Interviewer: What is the target?

Designer: A bacterial lactoylglutathione lyase. The binder is a 76-residue minibinder with three helices.

Interviewer: The target sequence is: MKPTHFDLTVNDLAQARAFFERVLGWRFERFQMPFEYYLITAGPGTEPGINGGMGSIKDAALSGGRPMTQVTVAVADLDQTVGRVQANGGRILEPRMPIPGIGWYATCAEPGGLAFGLLQEDASAGLSLP

The starting binder is: SKITKKEAKKKLKDRRDYLKRKFPKVSQDFIDENMDFVEEAVLKLLESMGGNVEKRDFRYLLVPVNKYMVKLLDKQ

Here is the predicted structure of the unmutated complex.
């Protein structure tokens, strides 16, 4: 199972954008929410690799006040994968939540505390909750 | 494959409906007002990128949207 997305959490959004634009040629598009967030286009769609997002350390409680990178892995069965996380000494940081019409998302940590995301695609997620 | 405005609106409507079911004690007008803001932000993003957003990347955009809205409504 390969990472399919990455999220950067940084101290200074303007400085980080300028740095990655100059060093890696990444493009950033502002998502105009009440929290500052950018979509990252890391290369052309024909090139292998993944795209990402970037937000501020002040909006990311899971960062513990430090810059971080979190990968997300697409999985076939989120509940089964979460069960394996827990059986192998990992923790659930944010429980399974529906992304309505898209799938199921959870945030986990390995035993040493490194956070990562899991997404199960499911077009029916969240569409029939009571 | 690229996400269309129509598909994006559909996914956001699914989100709006979900939030109303999950938070039945929160004013429907309050949920609608905040989701109208989110929809405008998403559509502006798609326009600024010329519609050049892969469906895969759009899926991951909805994760922070989901977290923001749940946190906002939990405090009501």
């Amino acid at each position: 199972m390969k990472p399919t997305h990455f999220d950067l959490t940084v101290n200074d959004l303007a400085q980080a954008r300028a740095f990655f634009e100059r060093v890696l040629g990444w493009r950033f598009e502002r998502f105009q929410m009440p929290f500052e967030y950018y979509l990252i286009t890391a290369g052309p769609g024909t090139e292998p690799g993944i795209n990402g997002g970037m937000g501020s350390i002040k909006d990311a409680a899971l960062s513990g006040g430090r810059p971080m990178t979190q990968v997300t892995v697409a999985v076939a069965d989120l509940d089964q994968t979460v069960g394996r996380v827990q059986a192998n000494g990992g923790r659930i940081l944010e429980p399974r939540m529906p992304i309505p019409g898209i799938g199921w998302y959870a945030t986990c940590a390995e035993p040493g505390g490194l956070a990562f995301g899991l997404l199960q695609e499911d077009a029916s997620a969240g569409l029939s909750l009571p | 494959s690229k996400i269309t405005k129509k598909e994006a609106k559909k996914k956001l409507k699914d989100r709006r409906d979900y939030l109303k079911r999950k938070f039945p004690k929160v004013s429907q007008d309050f949920i609608d007002e905040n989701m109208d803001f989110v929809e405008e932000a998403v559509l502006k993003l798609l326009e600024s990128m010329g519609g050049n957003v892969e469906k895969r990347d759009f899926r991951y955009l909805l994760v922070p949207v989901n977290k923001y809205m749940v946190k906002l409504l939990d405090k009501q």

Where do they meet?

Designer: On the target's strands and neighboring loops. The site includes hydrophobic patches around Phe31 and from Met97 to Ile102, plus polar residues such as Thr4, Glu29 and Glu121. The structures and binding effects here are plausible, but all are predictions rather than measurements.

Interviewer: Start with the binder's Ala41 to Gly. In helix 2, the alanine rests against the target's Phe31 and Gln32. Would this mutant be preferred over the starting design?

Designer: No, the starting design is predicted to bind better, so it stays. Glycine only grazes those residues. Losing the methyl group probably costs packing, and glycine also tends to destabilize helices.

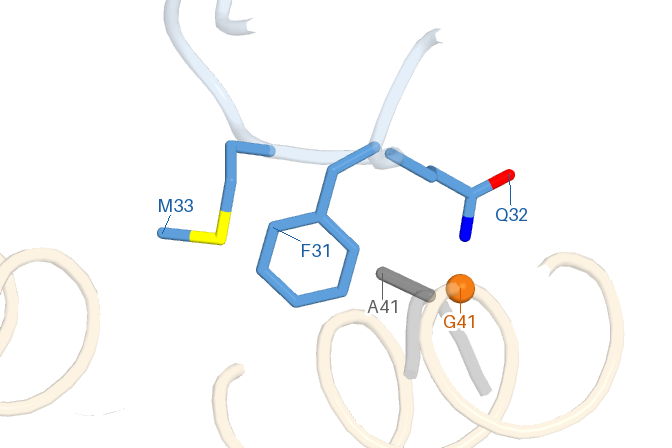
Ala41 to Gly near Phe31, Gln32 and Met33, with the old side chain gray, the new one orange and target residues blue. Each close-up shows one of several predicted models, with close polar atoms joined by dashes; the description keeps to bonds found in a majority of the models.

Interviewer: Leu62, in helix 3, touches the target's Ile99 and Ile102. How would you rate Leu62 to Met?

Designer: Beneficial, by prediction, and it becomes the best design so far. Methionine keeps only the Ile102 contact, so the contacts don't explain the gain. Its flexible hydrophobic chain may simply fit more comfortably.

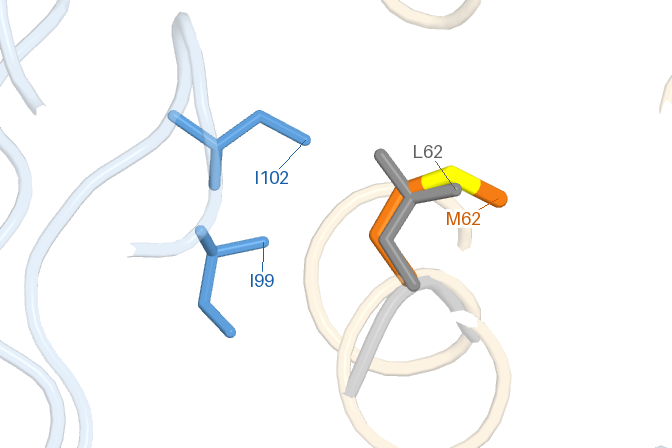
Leu62 to Met beside the target's Ile99 and Ile102.

Interviewer: Tyr18, in helix 1, lies against the target's Pro98, Pro100 and Gly126. Is Tyr18 to Arg affinity-enhancing, affinity-reducing or neutral?

Designer: Strongly affinity-reducing in the prediction. Arginine touches the target's Pro100, Gly126 and Pro130 but loses Pro98, and the binder's Arg21 loses its hydrogen bond to the Gly126 backbone. Prolines pack well against aromatic rings, which a flexible, charged chain probably imitates poorly.

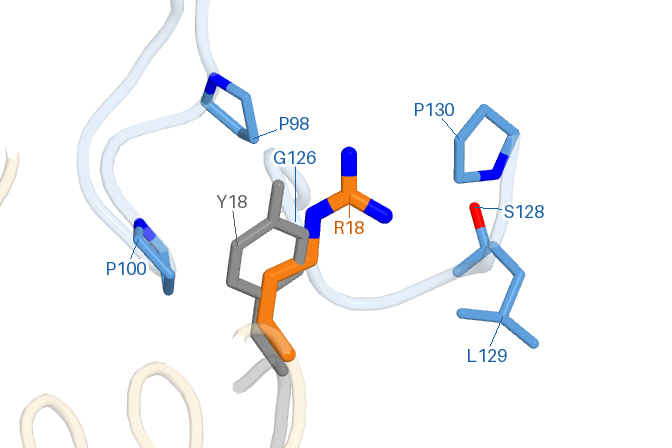
Tyr18 to Arg among the target's Pro98, Pro100, Gly126 and Pro130.

Interviewer: Tyr60, in helix 3, hydrogen-bonds to the target's Thr4 and nestles against His5, Thr72 and Leu119. Does Tyr60 to Asn make a better binder than the best design so far?

Designer: No, it's predicted to be poorer. Asparagine touches only His5. It seems too short to fill the space or reach the hydrogen-bond partner.

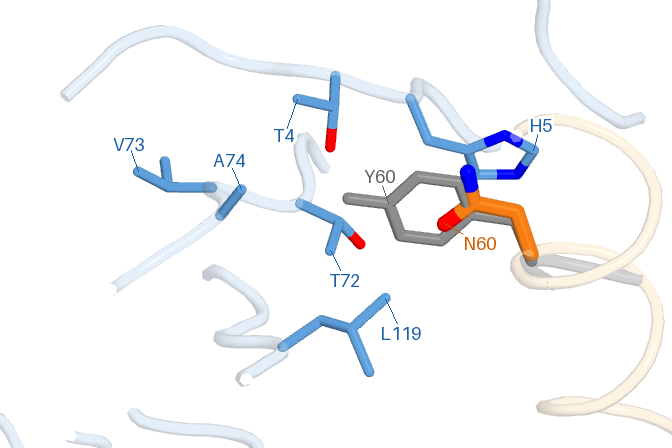
Tyr60 to Asn near the target's Thr4, His5, Thr72 and Leu119.

Interviewer: Asn66, also in helix 3, contacts the target's Ile99. Does Asn66 to His retain less affinity?

Designer: No, it's expected to hold more, and it is carried forward. Histidine keeps Ile99, adds Pro100 and hydrogen-bonds to the target's Pro98 backbone. A ring that both packs and donates a hydrogen bond likely suits this stretch, since it offers hydrophobic side chains beside an available carbonyl.

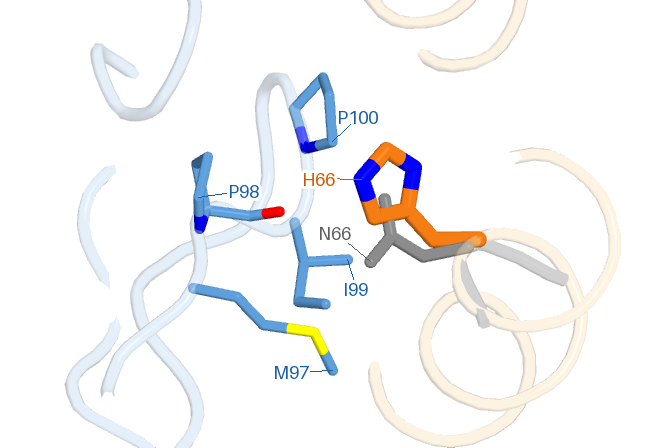
Asn66 to His beside the target's Pro98, Ile99 and Pro100.

Interviewer: Take Ala41 to Val with Leu45 to Tyr, both in helix 2. The alanine now touches the target's Phe31 and Met33, and the leucine Glu29, Phe31 and Leu39. Is this at least as good as the best design so far?

Designer: Yes, it roughly matches it in predicted binding, though neither replacement is kept. Valine adds the target's Gln32 and tyrosine keeps leucine's partners, but the binder's Ser48 loses its hydrogen bond to Glu29. This face apparently accepts extra bulk without rewarding it.

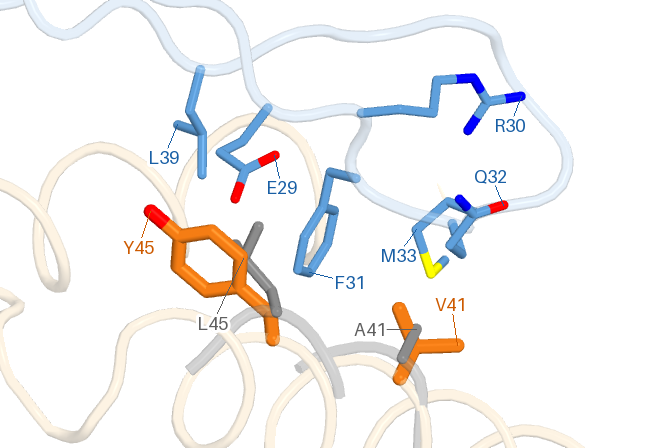
Ala41 to Val and Leu45 to Tyr near the target's Glu29, Phe31, Gln32, Met33 and Leu39.

Interviewer: Next is Tyr18 to Leu with Phe58 to Tyr. Tyr18 covers the target's Pro98, Pro100, Gly126 and Leu129, while Phe58, in helix 3, skims Ile102. Would this mutant be preferred?

Designer: No, the best design so far is predicted to bind far better. Tyr58 settles against Ile102, but Leu18 loses Pro98 and Leu129. As with arginine, I suspect the missing ring, although the paired replacements can't be separated.

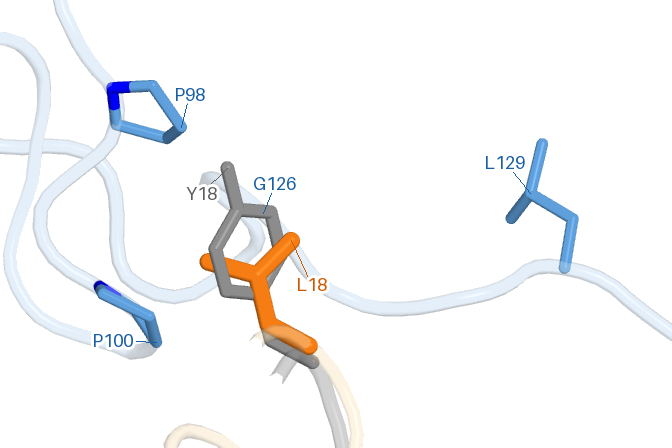
Tyr18 to Leu among the target's Pro98, Pro100, Gly126 and Leu129.

Interviewer: How do you rate Tyr60 to Trp, where tyrosine has that Thr4 hydrogen bond and packs against the target's His5, Thr72 and Leu119?

Designer: Very harmful, according to the prediction. Tryptophan touches the same residues but makes no hydrogen bond to Thr4, and the binder's Arg59 no longer packs against the target's Glu121. The larger ring may crowd the site while lacking a suitably placed polar group.

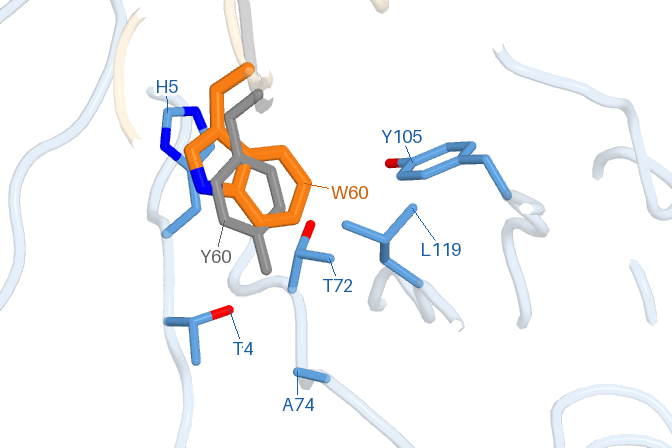
Tyr60 to Trp near the target's Thr4, His5, Thr72 and Leu119.

Interviewer: Consider Lys22 to Ile with Arg56 to Tyr. Lys22, in helix 1, has no lasting target contact, and Arg56, in helix 3, brushes the target's Thr4, Gly49 and Ile50. How do you classify the pair?

Designer: As sharply reducing predicted affinity. Ile22 stays clear of the target, while Tyr56 packs against Thr4 and hydrogen-bonds to it. Those contacts don't explain the drop, and either replacement could be responsible.

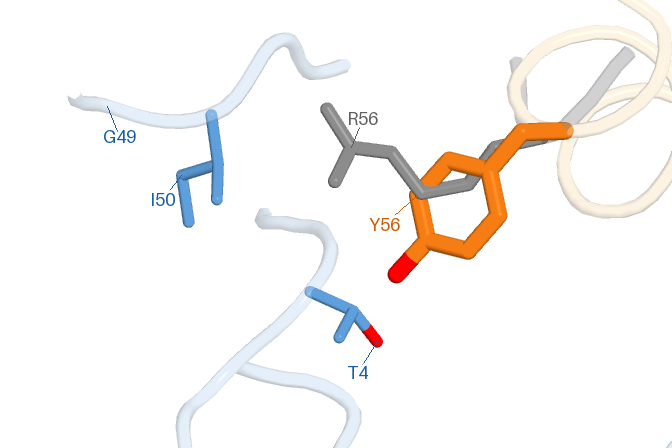
Arg56 to Tyr near the target's Thr4, Gly49 and Ile50.

Interviewer: What about Val38 to Ile with His66 to Phe? Val38, in helix 2, touches the target's Met33, and His66 bonds to the Pro98 backbone while contacting Ile99 and Pro100. Is this the better binder?

Designer: No, it's predicted to be much poorer. Phenylalanine adds the target's Met97 but cannot make the hydrogen bond, and the binder's Ile38 and Ala41 both lose Met33. Either loss could matter.

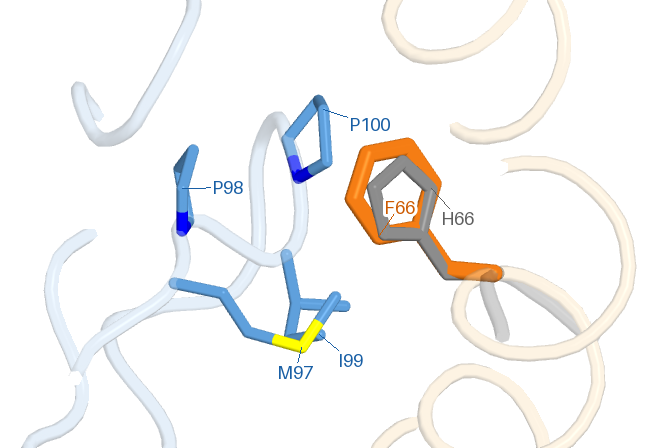
His66 to Phe beside the target's Met97, Pro98, Ile99 and Pro100.

Interviewer: In helix 1, Asp14 touches the target's Pro100, Gly101 and Leu127, and Arg15 touches Pro100. Does Asp14 to Glu with Arg15 to Ala retain less affinity?

Designer: No, its predicted affinity is higher, making it the best design so far. Glu14 touches only Leu127, and Ala15 still meets Pro100, so the contacts offer no explanation. Glutamate favors helices more than aspartate does, and alanine is an excellent helix former, so the pair may steady the helix.

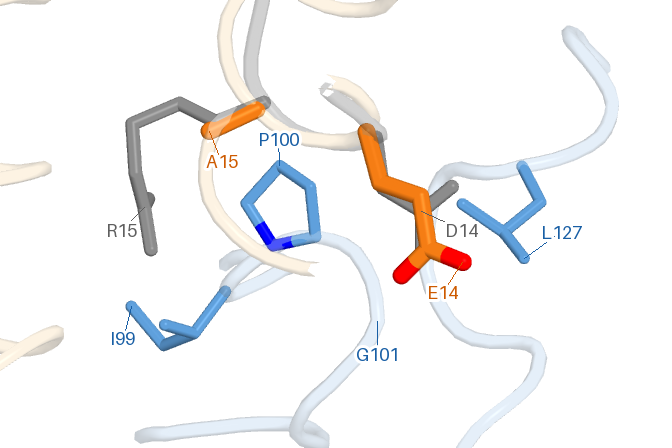
Asp14 to Glu and Arg15 to Ala near the target's Pro100, Gly101 and Leu127.

Interviewer: Tyr60 still holds the target's Thr4, His5, Thr72 and Leu119. Does Tyr60 to Lys at least equal the best design so far?

Designer: No, it's predicted to fall short. Lysine hydrogen-bonds to Thr4 and touches His5 and Leu119, but loses Thr72. Taken with asparagine and tryptophan, this suggests the site wants a ring of tyrosine's size together with its polar tip.

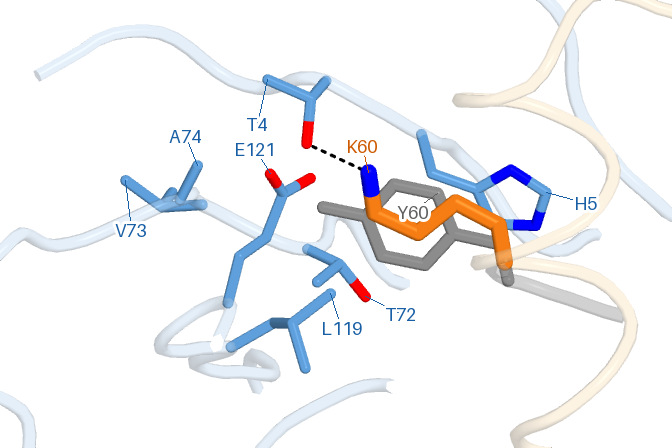
Tyr60 to Lys near the target's Thr4, His5, Thr72 and Leu119.

Interviewer: Glu14 rests on the target's Leu127. Would Glu14 to Tyr be preferred?

Designer: No, the glutamate version is predicted to bind far better. Tyrosine adds the target's Pro100, but elsewhere contacts shift: the binder's Lys11 stops packing against Gly101, Asp57 against Asn51, and Leu61 against Leu39, while others form. The bulky ring may nudge the whole binder into a poorer fit.

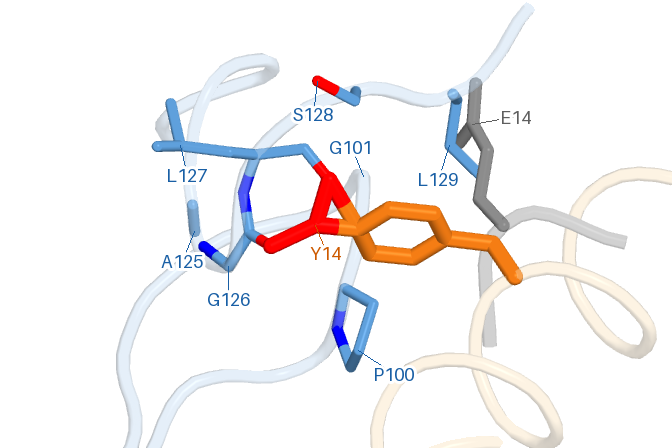
Glu14 to Tyr near the target's Pro100, Gly101 and Leu127.

Interviewer: In helix 3, Pro64 sits against the target's Phe35 and Tyr37, and Val70 hardly reaches Met97. How do you rate Pro64 to Lys with Val70 to Leu?

Designer: Beneficial in the prediction, and both are carried forward. Lys64 gives up Phe35, keeps Tyr37 and forms a salt bridge with the target's Asp7. Leu70 remains marginal. The charge pairing is a plausible cause, as is removing a proline from a helix, but neither replacement is tested alone.

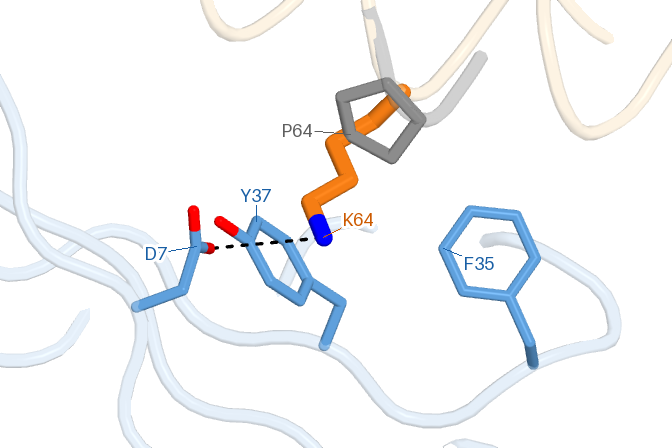
Pro64 to Lys near the target's Asp7, Phe35 and Tyr37.

Interviewer: Leu45 contacts the target's Glu29, Phe31 and Leu39, and Phe58 just skims Ile102. How do you classify Leu45 to Phe with Phe58 to Met?

Designer: Affinity-reducing, as modelled. Phe45 loses Phe31, and Met58 makes no steady target contact. Tyrosine at 45 is tolerated in the earlier pair, so a ring there needn't be the problem. Losing the ring at 58 might disturb the binder's own packing.

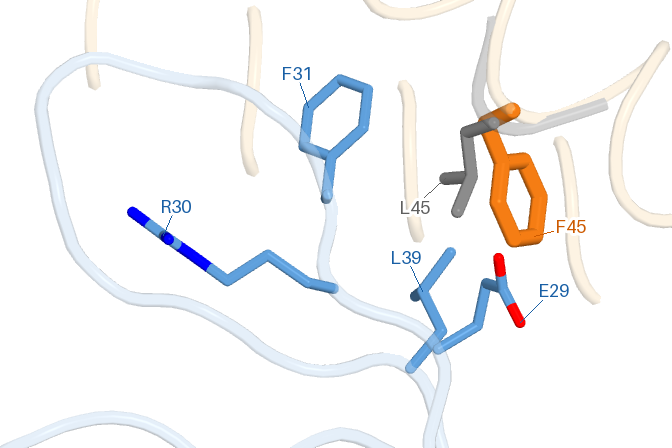
Leu45 to Phe near the target's Glu29, Phe31 and Leu39.

Interviewer: In helix 3, Arg59 forms a salt bridge with the target's Glu121 and touches Ile102, while Val65 touches Phe31. Is Arg59 to Gln with Val65 to Gln a better binder?

Designer: No, the two designs are predicted to be on par, so nothing changes. The glutamines keep Ile102 and Phe31, but the salt bridge goes. It may contribute little, or new contacts, such as the binder's Lys64 with the target's Phe35, may compensate.

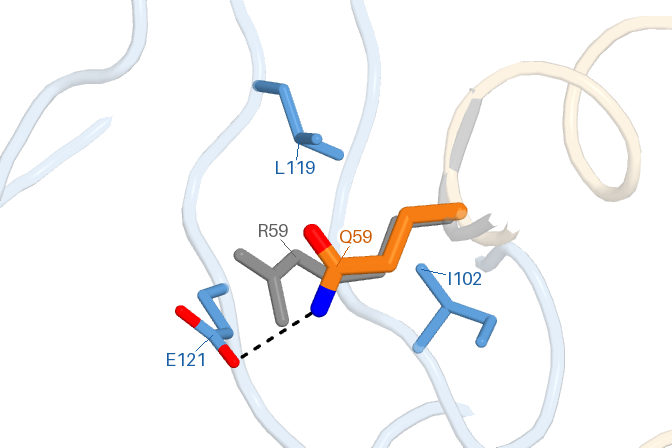
Arg59 to Gln near the target's Ile102, Leu119 and Glu121.

Interviewer: Take Tyr18 to Phe with Leu45 to His. Tyr18 covers the target's Pro98, Pro100, Gly126 and Leu129, and Leu45 meets Glu29, Phe31 and Leu39. Does this mutant retain less affinity?

Designer: No, it's expected to retain about the same, and it isn't adopted. Phe18 loses Leu129 but keeps both prolines, suggesting that the ring matters more than the hydroxyl. His45 trades the Phe31 contact for a hydrogen bond to Glu29.

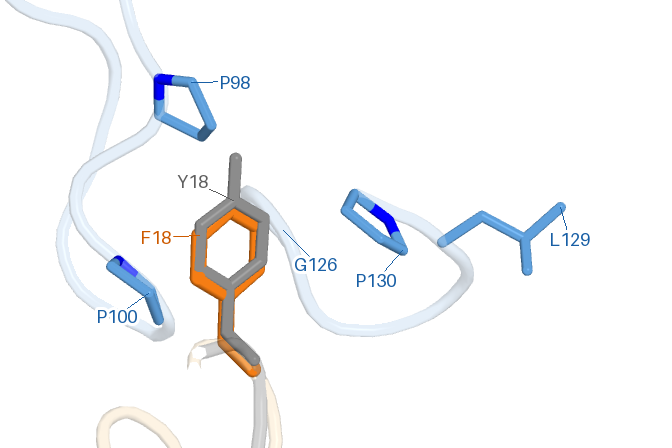
Tyr18 to Phe among the target's Pro98, Pro100, Gly126 and Leu129.

Interviewer: In helix 2, Lys44 grazes the target's Gln32, and Ser48 hydrogen-bonds to Glu29. Is Lys44 to Thr with Ser48 to Arg at least as good as the best design so far?

Designer: Yes, its predicted binding matches, without displacing that design. Thr44 has no lasting target contact, and Arg48 leans on Glu29 with neither a hydrogen bond nor a salt bridge. This edge of the interface seems forgiving.

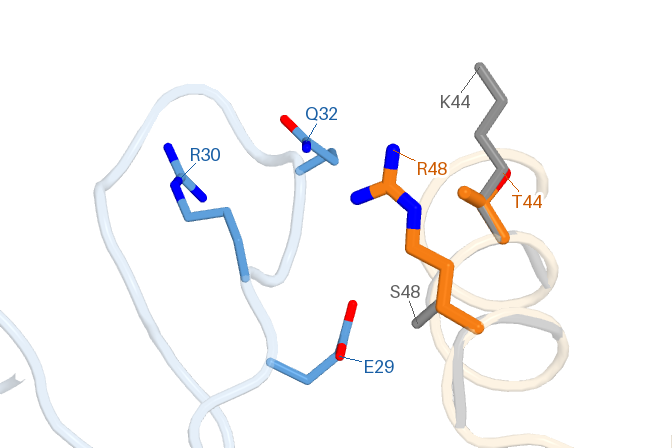
Lys44 to Thr and Ser48 to Arg near the target's Glu29, Arg30 and Gln32.

Interviewer: Which design is best overall?

Designer: The one combining Asp14 to Glu, Arg15 to Ala, Leu62 to Met, Pro64 to Lys, Asn66 to His and Val70 to Leu. It is predicted to bind far better than the start, with a confidently modelled interface. Its sequence is: SKITKKEAKKKLKEARDYLKRKFPKVSQDFIDENMDFVEEAVLKLLESMGGNVEKRDFRYLMVKVHKYMLKLLDKQ

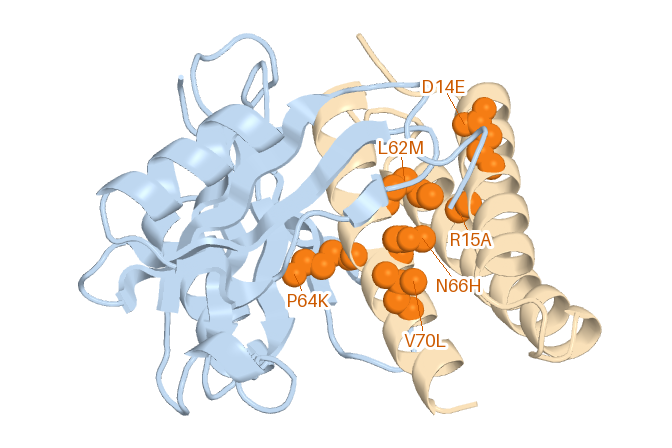
The final complex, with the target pale blue, the binder pale orange and side chains that differ from the start as orange spheres.

Interviewer: So what does this target want from a binder?

Designer: The predictions favor an aromatic ring at binder position 18, against the target's Pro98 and Pro100, and tyrosine at 60, packing and hydrogen-bonding at Thr4. They favor histidine at 66 for the target's Pro98 backbone, methionine at 62 against Ile102, and a small side chain at 41 beside Phe31. Lysine at 64, facing the target's Asp7, is favored together with leucine at 70, as is glutamate at 14 with alanine at 15. Positions 44, 45, 48, 59 and 65 appear more tolerant, though that evidence comes from paired replacements.

The predictions argue against glycine at 41, tyrosine at 14, losing the ring at 18, and asparagine, lysine or tryptophan at 60. They also discourage adding bulk just to gain a contact, since several mutants touch more of the target locally yet are predicted to bind much worse.